Mutating a minibinder against glutamyl-tRNA amidotransferase

The target was a bacterial glutamyl-tRNA amidotransferase, or possibly one domain of it.

Target sequence: MMLHDTIKKELPEAMKARDTERLRAVRNLLAALTNEAVAKGKKPQEILTDEEVIIVVKRLSKQRKDSIAQFQDAGRTDLVVGEETELSYLQKYLPEEMNEEGVRAIIQAKKTELGISDTSGTGALMAGVMKELKGKADGGMIKKIVDEILG

Starting binder sequence: SSESDEEAAEEFEEVGEALENGDPETEEEQQEILQDLVTLFNLLASSVSPEMAERMARALPEYLRQLREKWRRQ

Folding the sequences together gives this model.
């Protein structure tokens, strides 16, 4: 079953469980998927591919992480809990992400394979790891680690 | 198909039964539930026969009215 269909099935399940936080998360995600379809010139009810859905989920997840950082900086830990809860619902639709240690190991192995040793090779190293790490790790984290390794 | 019609009707009925056990406390919560029901109807209607979709569309307003009445009495 396509990921988009799986998300649609979450709506009746969350309603039956009377899980208001799950309902809110699913509602927001379905709206974002509809907006994405329209932005691509598709009909609002059209099913997106799994790749397209993952892009939307990653975008929403980043928005939640940004809000968490803002609330933490403002001392509003009371609001952080709600954002962390929504983030956890979004994360279950993402492919399992590698932790920083695992990503670093892959980048280091590719660096050695390609013979890259300084910052002039940043682009080549990024290109070399992206096929393997796309969808498994945040692009910002990948770039951060590449810069750390080459710097 | 008749299998899709039966699945949609069963799904909507199961949601309705779960809502009978709920007491949303604010008008905002009530409105969100009603909106979610409309959203669910639209999702299910896309997978059923035109005849079933029309029957569901005719039944939905009365069902929403009954839920509002139930919540007002509590």
């Amino acid at each position: 079953m396509m990921l988009h269909d799986t998300i649609k099935k979450e709506l009746p399940e969350a309603m039956k469980a009377r899980d208001t936080e799950r309902l809110r998360a699913v509602r927001n995600l379905l709206a974002a998927l509809t907006n994405e379809a329209v932005a691509k010139g598709k009909k609002p009810q059209e099913i997106l591919t799994d790749e397209e859905v993952i892009i939307v989920v990653k975008r929403l997840s980043k928005q939640r992480k940004d809000s968490i950082a803002q609330f933490q900086d403002a001392g509003r830990t009371d609001l952080v809990v709600g954002e962390e809860t929504e983030l956890s619902y979004l994360q279950k639709y993402l492919p399992e992400e590698m932790n920083e240690e695992g990503v670093r190991a892959i980048i280091q192995a590719k660096k050695t394979e390609l013979g890259i040793s300084d910052t002039s090779g940043t682009g080549a190293l990024m290109a070399g790891v992206m096929k393997e790490l796309k969808g498994k790790a945040d692009g910002g984290m990948i770039k951060k680690i590449v810069d750390e390794i080459l710097g | 198909s008749s299998e899709s019609d039966e699945e949609a009707a069963e799904e909507f009925e199961e949601v309705g039964e779960a809502l009978e056990n709920g007491d949303p406390e604010t008008e905002e919560e009530q409105q969100e539930i009603l909106q979610d029901l409309v959203t669910l109807f639209n999702l299910l209607a896309s997978s059923v026969s035109p005849e079933m979709a029309e029957r569901m569309a005719r039944a939905l307003p009365e069902y929403l009215r009954q839920l509002r009445e139930k919540w007002r009495r509590q």

Every structure and every effect on binding described here came from computational prediction, and none from a laboratory test.

1. We began with E11→R in the binder's first helix, and predicted affinity went down. The glutamate had rested against target P12 and formed a salt bridge with target K16, despite the like charge of target E13 nearby. With arginine, the binder could not be placed reliably. Attraction to K16 may therefore have mattered more than repulsion from E13. The starting design remained the current lead.

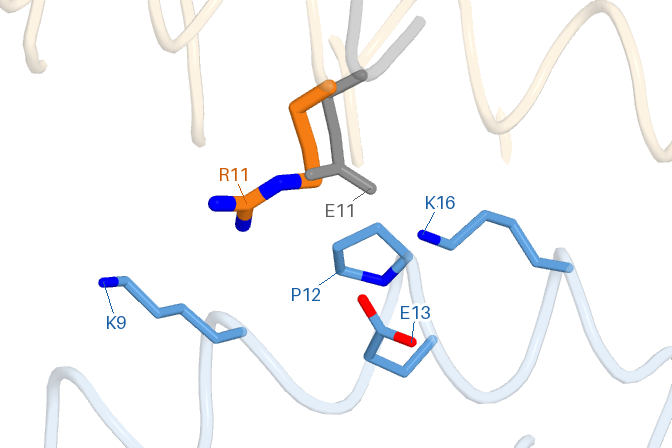
Binder E11→R beside target K9, P12, E13 and K16, with the old side chain in gray, the new one in orange and target residues in blue. Here and below, any dashes link polar atoms that lie close in one sampled model; a bond that most other predictions lack is treated as absent in the text.

2. The computed binding call for A18→K with L43→P was a large loss. Binder A18, in the first helix, had lain against target K16, and binder L43, in the second, against target K8. No dependable arrangement emerged for the variant. A lysine beside a lysine invites repulsion, and proline disrupts helices, so either mutation could have been responsible.

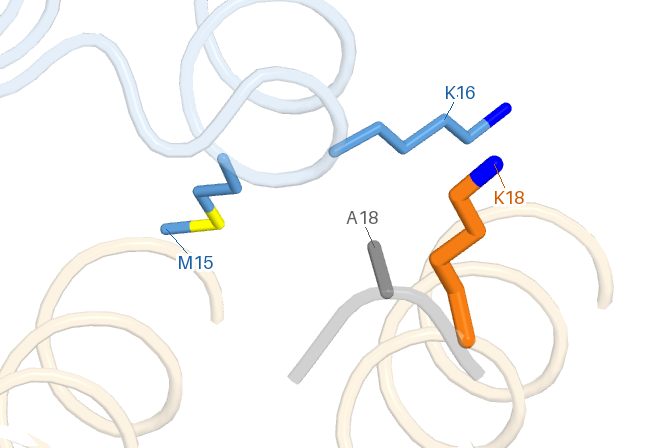
Binder A18→K with target M15 and K16.

3. Modelled affinity after N21→L with L43→K was sharply reduced. Binder N21, in the first helix, had made a backbone hydrogen bond to target R18, while binder L43 had touched target K8. The new complex was too uncertain to read. Putting a positive charge next to K8 was a plausible cause, although the two mutations were not separated.

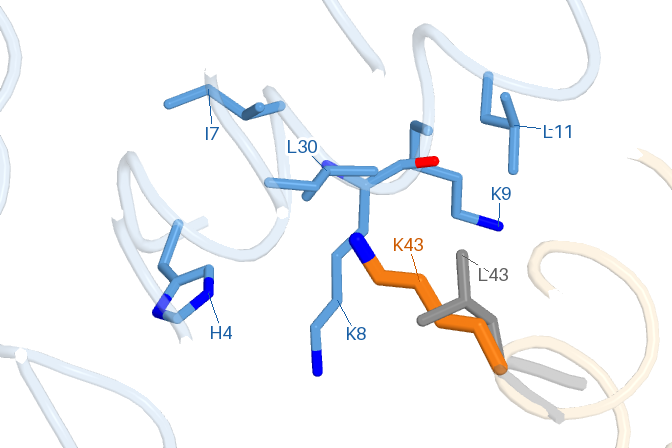
Binder L43→K near target K8, L11 and L30, with the variant laid onto the earlier design's pose.

4. L43→F left the design a much weaker binder in the prediction. The leucine's contact with target K8 gave way to a complex with no trustworthy geometry. Phenylalanine is also hydrophobic, so that property alone seemed insufficient here. Its broad, rigid ring may have fitted poorly against the lysine's hydrocarbon stem.

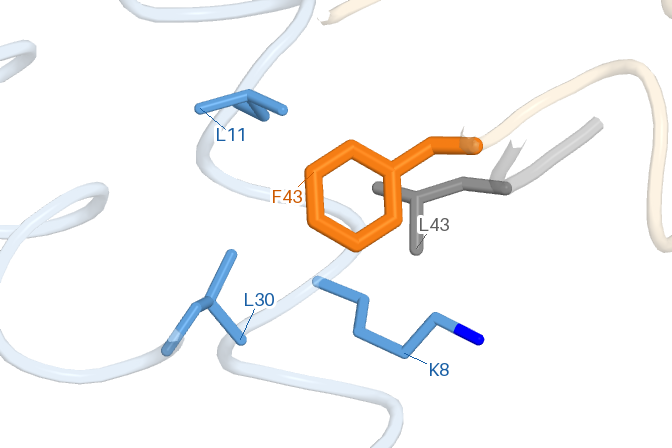
Binder L43→F with target K8, L11 and L30.

5. For the variant carrying L43→P alone, binding was predicted to deteriorate severely. Again there was no clear placement on the target. Proline lacks the backbone hydrogen that a helix needs, and it probably distorted the second helix while removing leucine's contact with target K8. This mutation could have accounted for the loss in variant 2, leaving the effect of A18→K unknown.

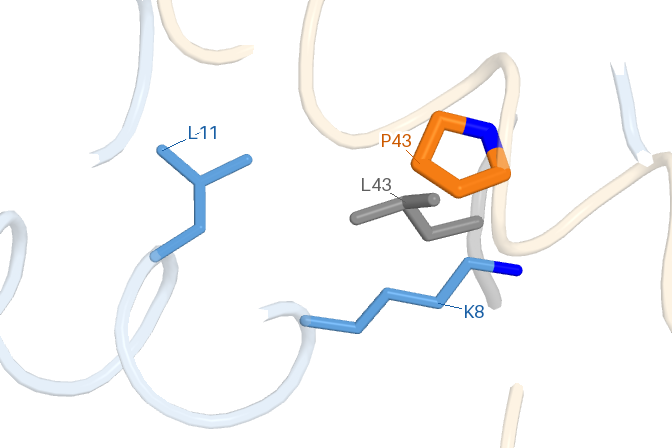
Binder L43→P with target K8 and L11.

6. Should the binder carry E14→Y and L37→D, its affinity was expected to fall steeply. Binder E14, in the first helix, had formed a salt bridge with target K16, and binder L37, in the second, had covered target M15. The variant's position was unresolved. One mutation removed a complementary charge and the other put a charge against a nonpolar side chain, and both could have hurt.

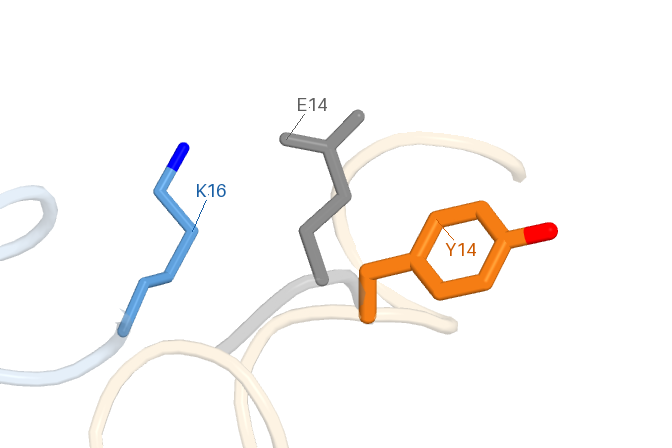
Binder E14→Y near target K16, with the variant superimposed on the earlier design's pose.

7. Predicted affinity for the A18→L variant went down a long way. The alanine's methyl group had sat directly against target K16, and with leucine no convincing complex formed. The likely reading was that the first helix approached the target too closely here to accept a large, branched side chain.

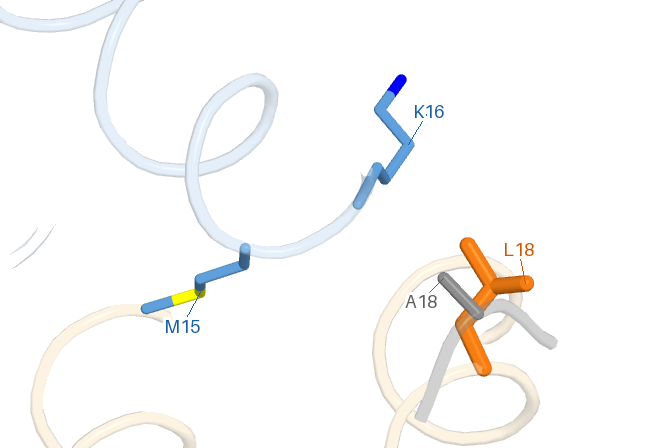
Binder A18→L with target M15 and K16.

8. The modelled binding call for V15→Q with L40→F was a heavy loss. Binder V15 had touched target P12, M15 and K16 from the first helix, and binder L40 had met the same proline and methionine from the second. The new contacts could not be established. A polar amide or a bulky ring might each have upset this nonpolar cluster. The starting design was still the current lead.

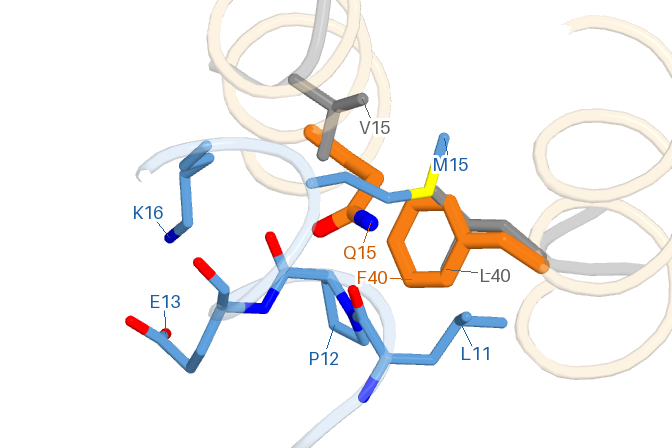
Binder V15→Q and L40→F near target P12, M15 and K16, with the variant laid onto the earlier design's pose.

9. Computed affinity after N21→K was improved. The asparagine's backbone hydrogen bond to target R18 disappeared, and the lysine only grazed that arginine, but neighboring binder G22 picked up a backbone hydrogen bond to it. Since lysine and arginine carry like charges, a local backbone adjustment seemed a likelier explanation than direct attraction. This variant became the current lead.

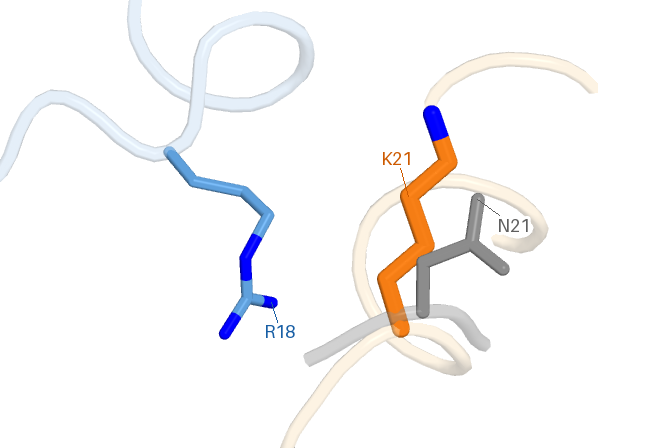
Binder N21→K with target R18.

10. D36→N, in the second helix, left a far weaker predicted binder than the current lead. Both side chains lay against target M15, but the aspartate's salt bridge with target R27 became a hydrogen bond from a neutral amide. Because the two residues are nearly the same shape, the comparison pointed to the negative charge as the important feature.

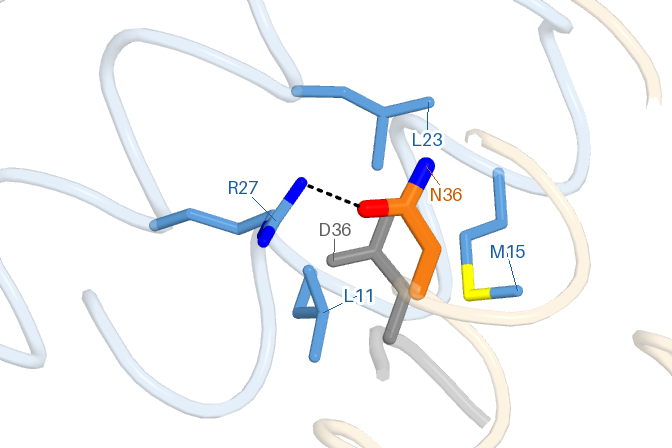
Binder D36→N with target L11, M15, L23 and R27.

11. For the variant combining D36→Q and L37→N, modelled binding deteriorated greatly. Both original binder residues had contacted target M15, and D36 had also paired with target R27. The variant had no reliable docking arrangement. Losing the charge at position 36 fitted the previous result, and a polar residue in place of L37 may have added to the damage.

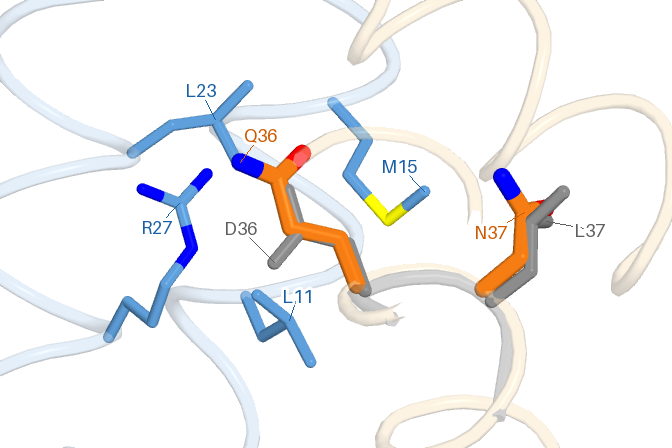
Binder D36→Q and L37→N near target M15, L23 and R27, with the variant superimposed on the earlier design's pose.

12. With E14→Q and the reversion K21→N, the binder's affinity was expected to fall. Binder E14 had both leaned on target K16 and formed a salt bridge with it, whereas glutamine offered only a hydrogen bond. The restored asparagine made no lasting target contact, and binder G22 lost its hydrogen bond to target R18. Removing a charge and undoing an earlier gain were both plausible causes.

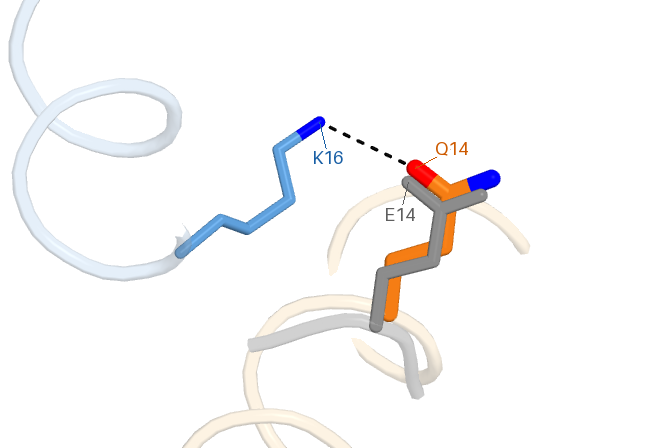
Binder E14→Q with target K16.

13. Predicted affinity for the I33→L variant went up. The isoleucine, in the second helix, had only brushed target M15, and leucine brushed target L23 as well. Binder D36 also gained contact with L23, although binder G22 lost its hydrogen bond to target R18 and binder L43 lost a contact with target L11. The different branching may have let the helix settle better near L23. This variant, carrying N21→K and I33→L, became the current lead.

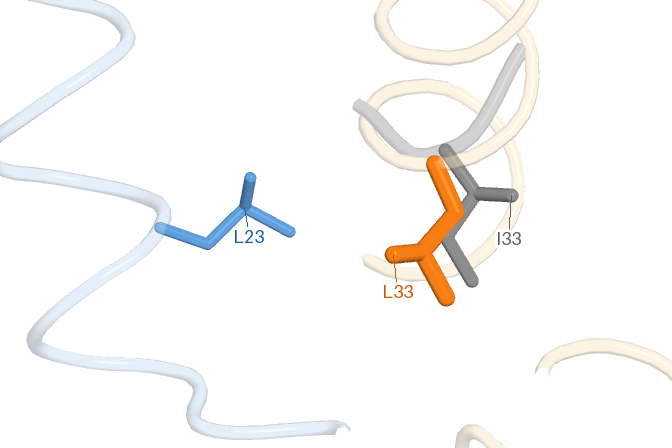
Binder I33→L with target L23.

14. The computed binding call for E11→W with E32→F was a loss. Tryptophan lay against target K9 and P12 but gave up the salt bridge with target K16. Phenylalanine, in the second helix, rested on target R27 as the glutamate had. Binder E14 and L19 gained packing against target K16 and M15, respectively, while binder A18 lost a backbone hydrogen bond to target R18. The added packing apparently did not make up for removing two acids from a positively charged neighborhood.

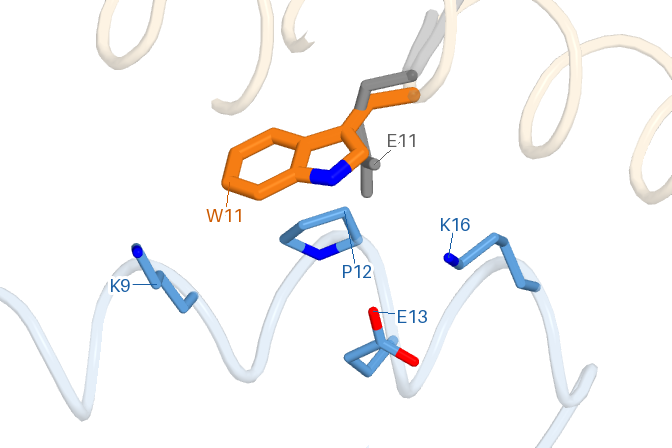
Binder E11→W with target K9, P12, E13 and K16.

15. Modelled affinity after E32→D was essentially unchanged. The shorter acid kept the contact with target R27 and added a salt bridge to it. That bridge may have been worth little because binder D36 already paired with the same arginine. The mutation was not carried forward.

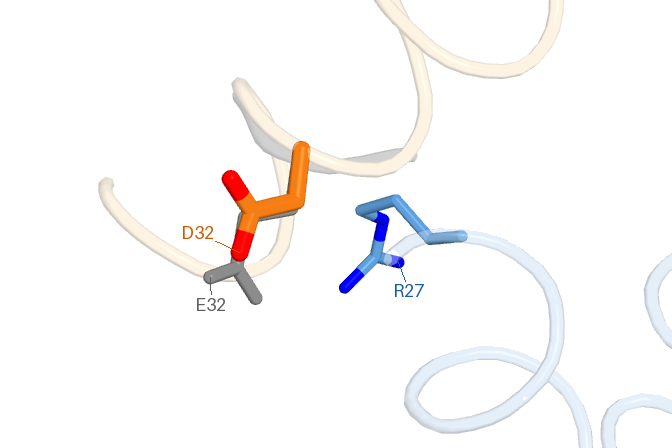
Binder E32→D with target R27.

16. E51→A left the design about as good a binder in the prediction. This position lay in the third helix, and neither glutamate nor alanine made a persistent contact with the target, which probably explained the indifference. The current lead kept E51.

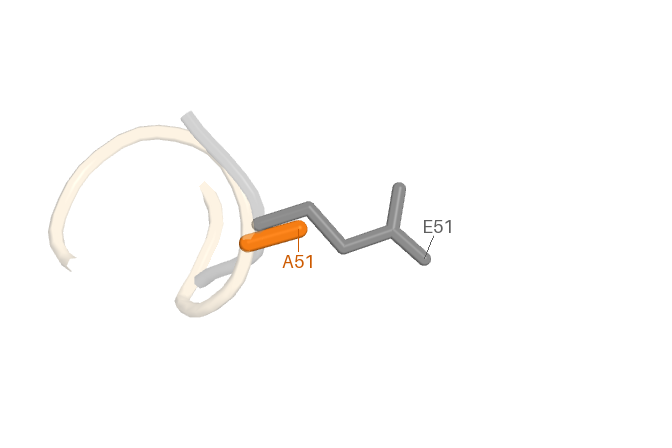
Binder E51→A, with no target residue close enough to be drawn.

17. Should the binder carry L19→Q and L40→D, its affinity was predicted to fall. Binder L19, in the first helix, had just reached target M15, and glutamine hydrogen-bonded to that residue's backbone. Binder L40 had rested on target P12, whereas aspartate met target L11, M15 and L23 and formed a salt bridge with target R27. The whole binder shifted. Its D36 and T39 gained packing against target R27 and its F41 against target M15, but its D36 left target M15 and L23, and its L37 left M15. The new contacts seemed a poor exchange for the original nonpolar fit.

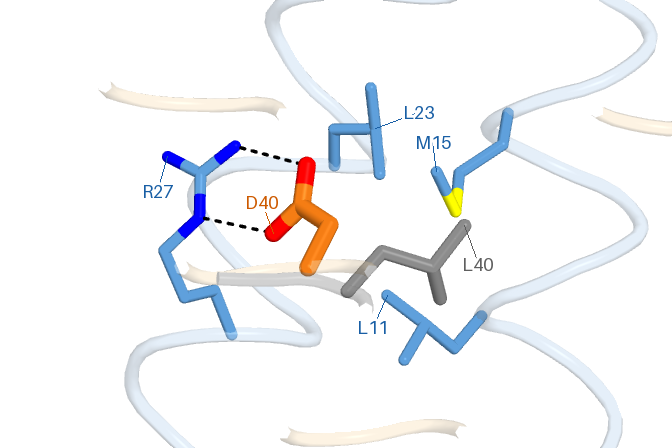
Binder L40→D near target L11, M15, L23 and R27, with the old binder laid onto the new pose.

18. Predicted affinity for the V15→I variant went down. Isoleucine touched target P12, M15 and K16 just as valine had, and binder E14 gained packing against K16. The contacts did not explain the loss, though crowding by the extra carbon was one possibility. The current lead stayed as it was.

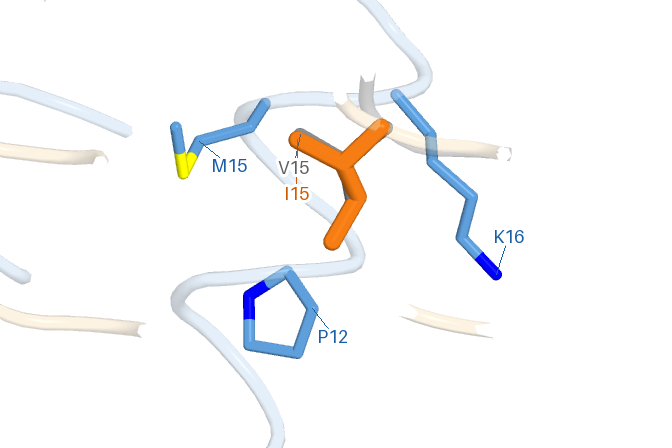
Binder V15→I with target P12, M15 and K16.

19. The computed binding call for V15→A with L43→I was a gain. Alanine kept the contact with target M15 and gave up those with target P12 and K16, while isoleucine lay against target K8 as leucine had. Binder E14 and L19 gained packing against target K16 and M15, respectively, and binder A18 lost its backbone hydrogen bond to target R18. A smaller residue at position 15 may have eased the fit of the first helix, but neither mutation was tested alone. Both were carried forward.

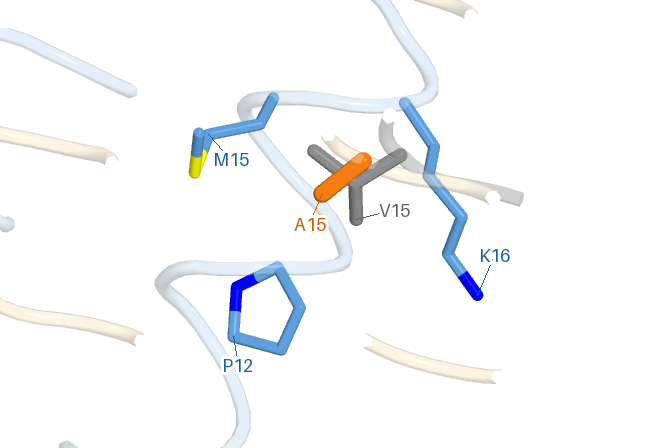
Binder V15→A with target P12, M15 and K16.

That variant was the best design overall, combining V15→A, N21→K, I33→L and L43→I. It was predicted to bind far better than the starting design, and its interface was modelled with confidence.

Final binder sequence: SSESDEEAAEEFEEAGEALEKGDPETEEEQQELLQDLVTLFNILASSVSPEMAERMARALPEYLRQLREKWRRQ

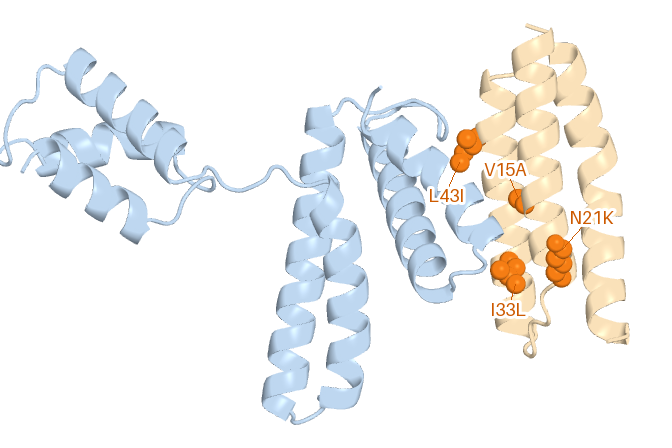
The whole final complex, with the target in pale blue, the binder in pale orange and the side chains that differ from the start as orange spheres.

Taken together, the predictions favored two binder helices presenting a nonpolar center to target P12 and M15, flanked by acids. Binder A15, L19, L37 and L40 formed that center, with L33 at its edge, while binder T39 met target L11 and binder I43 met target K8. On one flank, binder E11 and E14 paired with target K16. On the other, binder E32 and D36 paired with target R27. The case for a negative charge was clearest at position 36, and either acid served at position 32.

The predictions also favored small side chains at binder positions 15 and 18, a branched aliphatic residue at 43, leucine over isoleucine at 33, and lysine over asparagine at 21. They argued against reversing the charge at 11, neutralizing 36, enlarging 15 or 18, and placing phenylalanine or proline at 43. Polar or charged residues in the nonpolar center were disfavored too, although that evidence came only from paired mutations.